Q: How does a small protein hold on to a mostly helical surface where greasy side chains lie among charged and polar ones?

A: It has to cover the hydrophobic patches while giving any polar group it buries a partner to replace water. That is the problem posed by this site on S-phase kinase-associated protein 1 from Ditylenchus destructor. Every structure and binding effect discussed here is computed, not measured.

Q: The target sequence is: MDSNGNTQKIIPCRTGDDVLFDVPFDIISQAGTFHQMYRDLQLDAEDADSFEFPMPAINGDIFKEVIRFCEQRRGSPEPVIEREPPAMTVKWFVFNEFEQQFLKSKSMNELSEIWVAARYLDVKSLDLFISQEIAARLVEVLGDDQKVRDLLGEPDDLTEEEKDKIRKENIWLKYC

The starting minibinder, 71 residues long, is: MKKLNPEFVLLALEALSFYVSPEVSSFLKKEKNKIEEAKKEEKRALIFLLIEAISKLADEFLKKFFKEKRR

In silico complex, binder last:
């Protein structure tokens, strides 16, 4: 019996900075945006050899990380959001060793850039996992204004007079 | 200096709103929407106000839960 069932179709993917990636079909199919475009063009298997998936909003360095994540997720079920009664809070995902290393090795700026790409490409697992990592980092510093500003990249550049004006215009802040 | 995503605060607020209680989530979404619609000097004031507010929010259950999960 021939092993034709193991043939992988390769999709050329071009980033906004003109980097070309040759991505296996099952990997790039994790991107809902690719799946929608591929179906909308009504490509058959033979026309797919001439198809190139454009990503003008995504740079090559970022796309490389998206694909690295998708390669490790091959065959994994799409994550499902679960809420626990009675408070209906979201149950946090438990990351495996790769996912932990992937997420924890990145700066907030890197996470934000990859997150924007994951949302553009509609890679739901990456979107959810980055969302959780960002939230977890922010929760760690709640209660410390300077650490929150540092994490968000928001400098404390208002004068005390400006701050006092804002507080006076928002009296509800005193009752937090 | 580092180049930061100019909408980084909005992304962080969206992420946080997903994992907090419904009451806090509703508040964060409203503040996110105000920041999205604001321009220039109003945006800076709204971000300052929001950072002050979330630093004062005491959701002891969520903080304890999140820290235990990360350990």
């Amino acid at each position: 019996m021939d092993s034709n069932g193991n043939t992988q179709k390769i999709i050329p993917c071009r980033t906004g900075d003109d980097v070309l990636f040759d991505v296996p079909f099952d990997i790039i199919s994790q991107a809902g945006t690719f799946h929608q475009m591929y179906r909308d063009l009504q490509l058959d298997a033979e026309d797919a050899d001439s198809f190139e998936f454009p990503m003008p909003a995504i740079n090559g360095d970022i796309f490389k990380e998206v694909i690295r994540f998708c390669e490790q997720r091959r065959g994994s079920p799409e994550p499902v959001i679960e809420r626990e009664p009675p408070a209906m809070t979201v149950k946090w995902f438990v990351f495996n060793e790769f996912e932990q290393q992937f997420l924890k090795s990145k700066s907030m700026n890197e996470l934000s850039e990859i997150w924007v790409a994951a949302r553009y490409l509609d890679v739901k697992s990456l979107d959810l996992f980055i969302s959780q990592e960002i939230a977890a980092r922010l929760v760690e510093v709640l209660g410390d204004d300077q650490k929150v500003r540092d994490l968000l990249g928001e400098p404390d550049d208002l004068t005390e007079e400006e701050k006092d004006k804002i507080r006076k215009e928002n009296i509800w802040l005193k009752y937090c | 200096m580092k180049k930061l995503n100019p909408e980084f605060v909005l992304l962080a607020l969206e992420a946080l709103s997903f994992y907090v209680s419904p009451e806090v989530s509703s508040f964060l979404k409203k503040e996110k929407n105000k920041i999205e619609e604001a321009k220039k000097e109003e945006k800076r004031a709204l971000i300052f106000l929001l950072i002050e507010a979330i630093s004062k929010l005491a959701d002891e259950f969520l903080k304890k839960f999140f820290k235990e999960k990360r350990r």

Call the best design so far the parent, and make each mutation on that binder. Is the I51Y variant an improvement over the parent for binding the target?

A: No, it's a predicted step backward. In the parent, I51 on helix 3 rests against target V148 and R149. With tyrosine there, the complex cannot be modelled reliably. The larger ring may not fit, though no dependable contacts confirm that.

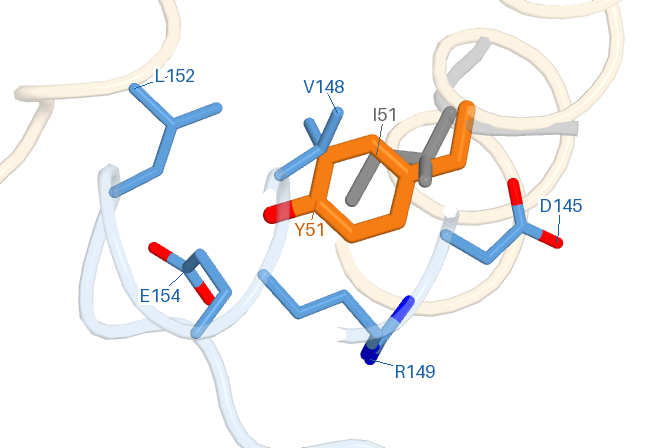
I51Y near target V148, R149, L152 and E154, with the old side chain gray, the new one orange and target residues blue. Dashes in these pictures mark polar contacts in a single prediction; the text follows the consensus of the predictions, so the two can differ.

Q: Does A45G undermine what the parent already does well?

A: No, it keeps pace in the predictions. A45 on helix 3 leans on target I166, while glycine only grazes I166 and L158. Elsewhere, binder K56 picks up target L173. The alanine methyl seems dispensable, but the starting design remains the parent.

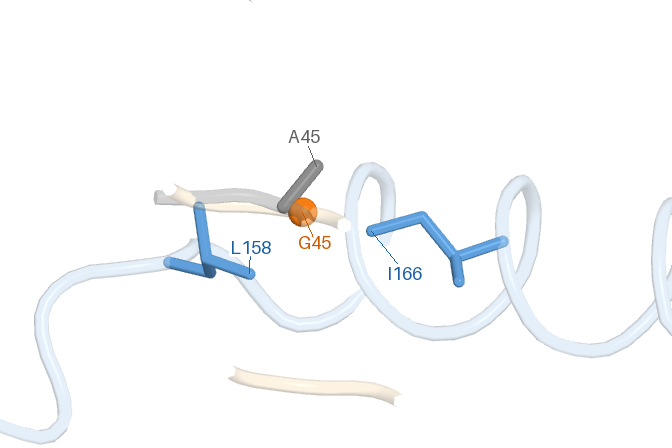
A45G beside target L158 and I166.

Q: Can F8L+A12R be regarded as beneficial for engaging the target?

A: Yes, the predicted benefit is large. Both positions are on helix 1. F8 lies against target M108, S112 and L152, whereas leucine makes only glancing contact. A12 hardly reaches the target, but arginine stretches along M108 and L152, hydrogen-bonding to N109, S112 and the backbones of M108 and L151. Nearby, binder V9 and L13 settle against target L152.

Arginine plausibly suits this spot because its stem covers greasy surface while its tip satisfies polar groups, although the two mutations share the credit. This variant becomes the parent.

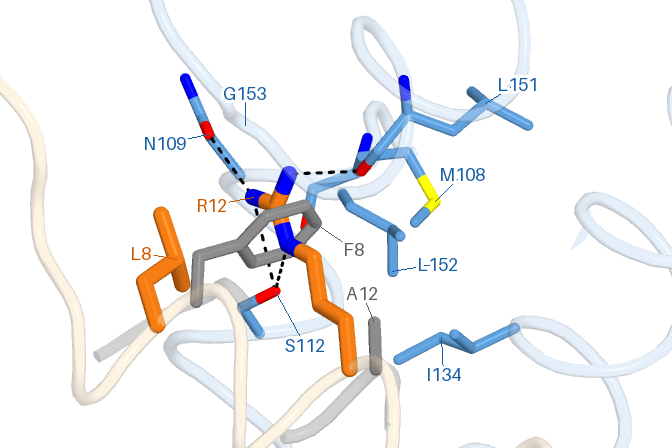
F8L+A12R with target M108, N109, S112, L151 and L152.

Q: If the L4F variant were built, would it beat this new parent?

A: Probably not; they are expected to be even. Leucine and phenylalanine at this loop position both sit against target P155, so the ring finds no additional partner. L4 stays.

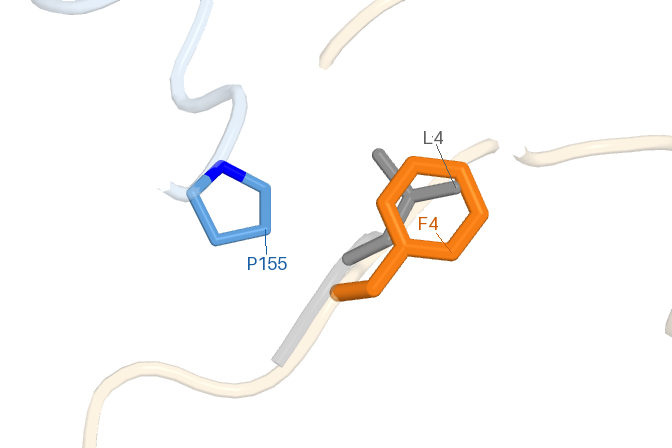
L4F next to target P155.

Q: What is the net effect on binding of E14W?

A: A large net loss is predicted. E14 on helix 1 forms a salt bridge with target R119, whereas tryptophan finds no lasting partner. Binder F18 also loses target V90, and binder E52 replaces L49 against target L173. The cost could come from the missing bridge or from accommodating a bulky ring; this variant alone cannot say which.

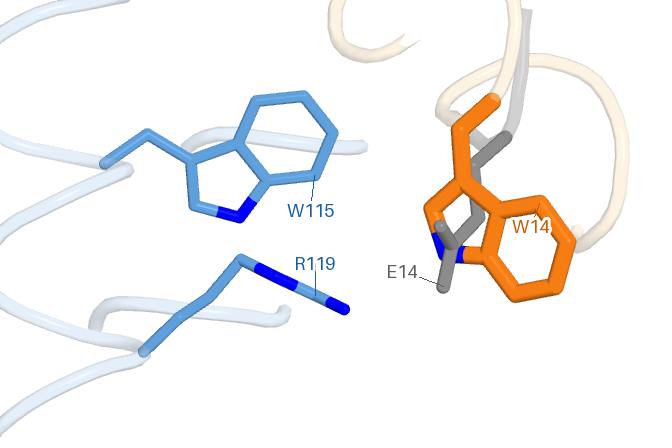
E14W with target W115 and R119.

Q: Is A15V+I51H predicted to strengthen or weaken binding?

A: It is predicted to weaken it greatly. In the parent, A15 on helix 1 nestles against target W115, S131 and I134, and I51 meets target R149, L152 and E154. The variant has no trustworthy bound arrangement. Valine may crowd a space sized for a methyl group, and histidine may be too polar to replace isoleucine. Either or both could be responsible.

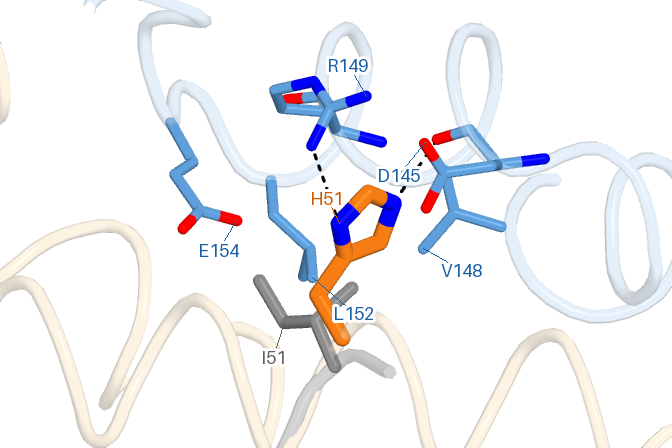
I51H among target D145, V148, R149, L152 and E154.

Q: Is R12W+K69R an improvement over the parent?

A: No, the prediction is a long step backward. The parent has its R12 hydrogen bonds, while K69 on helix 4 bonds to the backbone of target V90 and lies along K91 and W92. How the variant docks is uncertain. Tryptophan cannot reproduce arginine's spread of hydrogen bonds, making it a likelier culprit than the conservative K69R, but that is an inference.

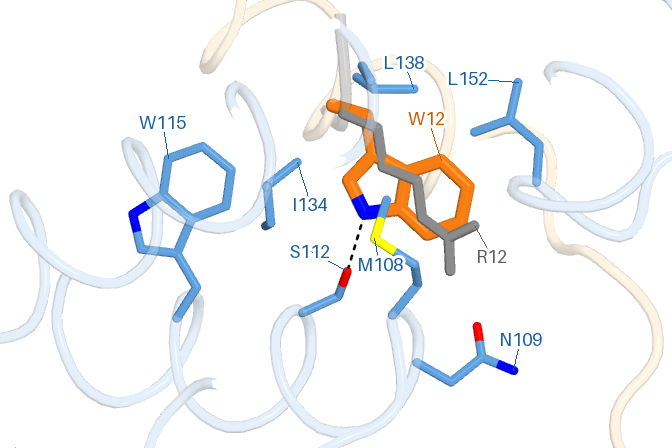
R12W amid target M108, N109, S112, W115 and L152.

Q: Does E14K+Y19L undermine the parent's hold on the target?

A: Yes, severely, according to the predictions. K14 lies against target W115 and R119, putting positive charge beside positive charge where there was a salt bridge. Y19, also on helix 1, touches target V90, W92 and A135 and hydrogen-bonds to Q132. Leucine keeps the hydrophobic partners but loses Q132. Contacts gained by binder F18, V20 and P22 evidently don't compensate. Repulsion and the loss of tyrosine are both plausible causes.

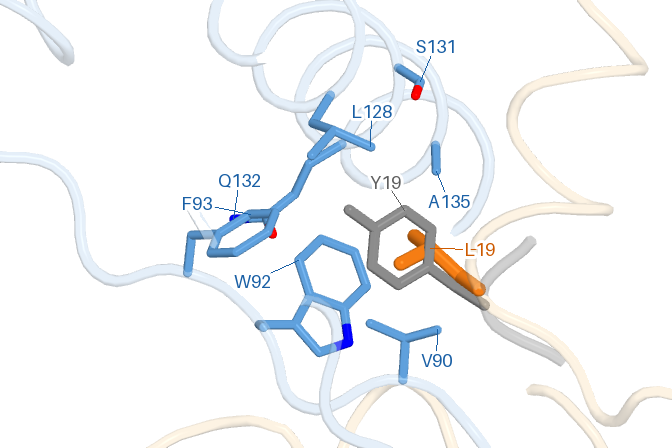
Y19L with target V90, W92, Q132 and A135.

Q: Can E14S be regarded as beneficial?

A: No, it is inconsequential for predicted binding. Serine gives up the salt bridge and merely brushes target W115 and R119, while binder L16 gains target A135. The bridge therefore looks optional, which suggests that tryptophan's trouble here is its bulk or hydrophobicity. The parent keeps E14.

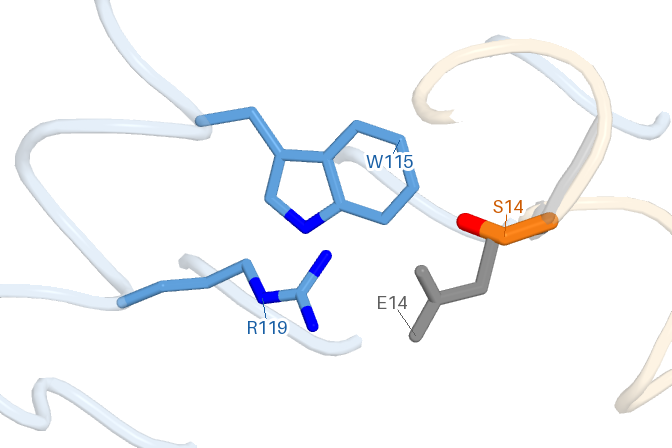
E14S beside target W115 and R119.

Q: Assuming R12A+K69V were built, would it beat the parent?

A: Probably not; it is expected to fall far short. Alanine loses the R12 hydrogen bonds and only skims target I134, L138 and L152, and V69 has no consistent contact. Binder L8 moves onto target M108 and L152, yet that doesn't rescue the variant. This again points to R12, though position 69 changes too.

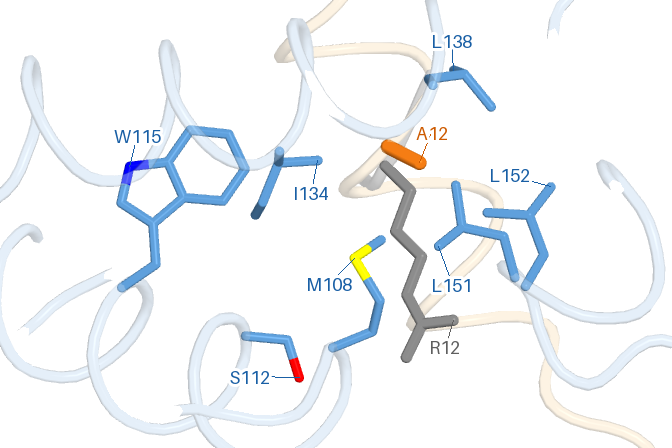
R12A with target M108, S112, I134, L138 and L152.

Q: What is the net effect of K69E by itself?

A: No net effect is predicted. Lysine's contacts with target V90, K91 and W92 disappear, and glutamate sits near the like-charged target E84, while binder S55 gains packing against target D145. K69 is retained, but its tolerance of charge reversal strengthens the inference that losing R12 is what hurts the variants altered at both positions.

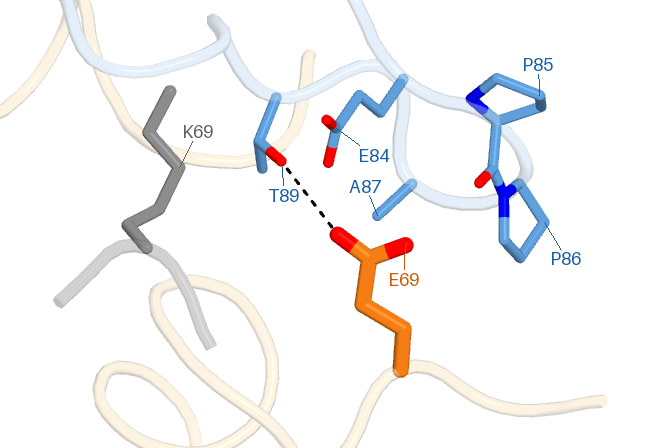
K69E near target E84, A87 and T89, with the old binder overlaid on the new pose.

Q: Is A58S predicted to strengthen or weaken binding?

A: Neither; predicted binding stays about the same. A58, in the loop after helix 3, touches target L142, and serine lets that contact go. Binder L16 and S55 gain packing against target A135 and D145, respectively, which may offset a small loss. The parent is unchanged.

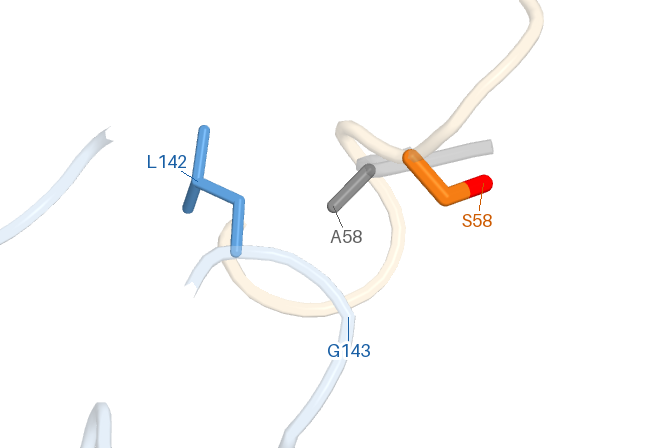
A58S beside target L142 and G143.

Q: Does L49H+R70K improve on the parent?

A: No, it's computed to be on par. L49 on helix 3 lies against target I166, N170 and L173, and R70 on helix 4 forms a salt bridge with target E140. Neither replacement keeps a stable contact, so these interactions seem to contribute little. Neither mutation is carried forward.

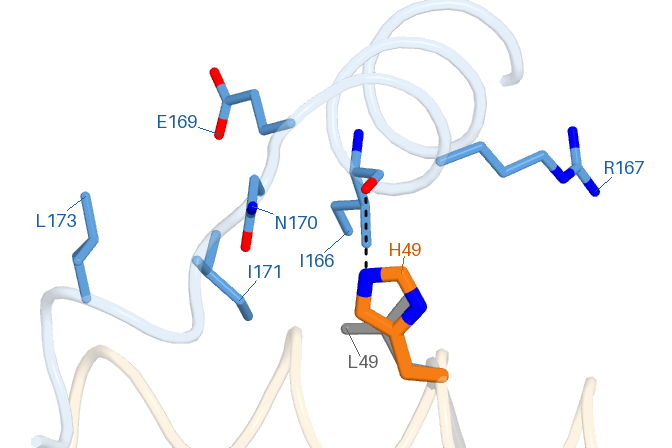
L49H with target I166, R167, N170 and L173.

Q: Does A58K undermine what the parent does well?

A: No, it is predicted to build on it, and this variant becomes the parent. Lysine gives up alanine's contact with target L142 and finds no steady replacement. Binder L16 gains target A135, while binder F18, Y19 and L49 lose target V90, W92 and L173, respectively. These contacts don't explain the gain, since the same L16 contact appears with the neutral A58S.

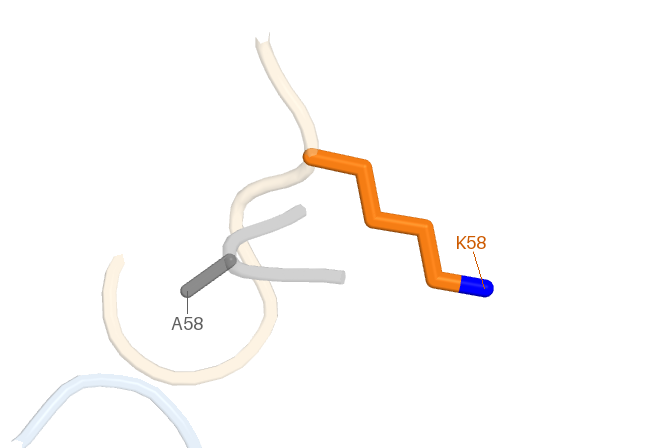
A58K with the old binder overlaid on the new pose and no target residue near enough to draw.

Q: Can K3Y be regarded as beneficial for engaging the target?

A: No, it is predicted to be detrimental. Lysine and tyrosine in this N-terminal loop both make only faint contact with target P155, so the interface offers no clear reason. K3 stays.

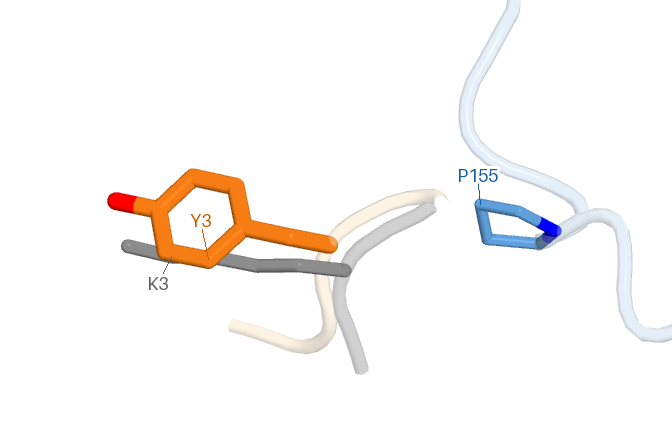
K3Y near target P155.

Q: Would the E52D variant, if built, beat the parent at binding?

A: Probably not; the predictions have them level. E52 on helix 3 forms a salt bridge with target R167. The shorter aspartate keeps it and adds one to target R149, but also approaches the negatively charged target D145. Binder F48 gains contact with R149 too. Attraction and repulsion may cancel, and E52 is retained.

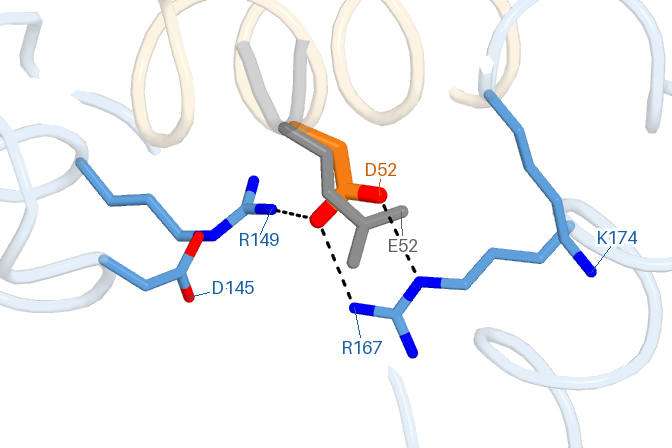
E52D among target D145, R149 and R167.

Q: Which design comes out best overall?

A: The one carrying F8L+A12R+A58K, which has a confidently modelled interface and is predicted to bind far better than the start.

Its sequence is: MKKLNPELVLLRLEALSFYVSPEVSSFLKKEKNKIEEAKKEEKRALIFLLIEAISKLKDEFLKKFFKEKRR

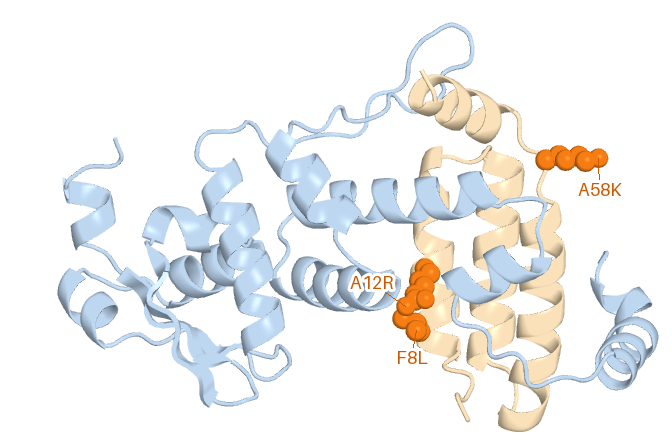
The whole final complex, with the target pale blue, the binder pale orange and the side chains of F8L+A12R+A58K as orange spheres.

Q: So what does this target want from a binder?

A: The predictions favor a helix 1 that combines hydrophobic packing with hydrogen bonds. The strongest case is for binder R12, accompanied by L8, reaching target N109, S112 and the L151 backbone. They also favor keeping a small A15 and an aromatic Y19, although each is changed only alongside another mutation. On helix 3, the aliphatic I51 is preferred to tyrosine, and either acid at binder position 52 pairs with target R167. Binder F48, F65 and F66 supply further modelled packing, but their importance is untested. Lysine is favored at binder positions 3 and 58, for reasons the contacts leave open.

Binder positions 4, 45, 49, 69 and 70 tolerate the replacements tried, so a visible contact need not be a valuable one. The predictions argue against replacing R12, putting a ring at binder position 51 or tyrosine at 3, and placing tryptophan, or possibly a positive charge, at 14 beside target R119.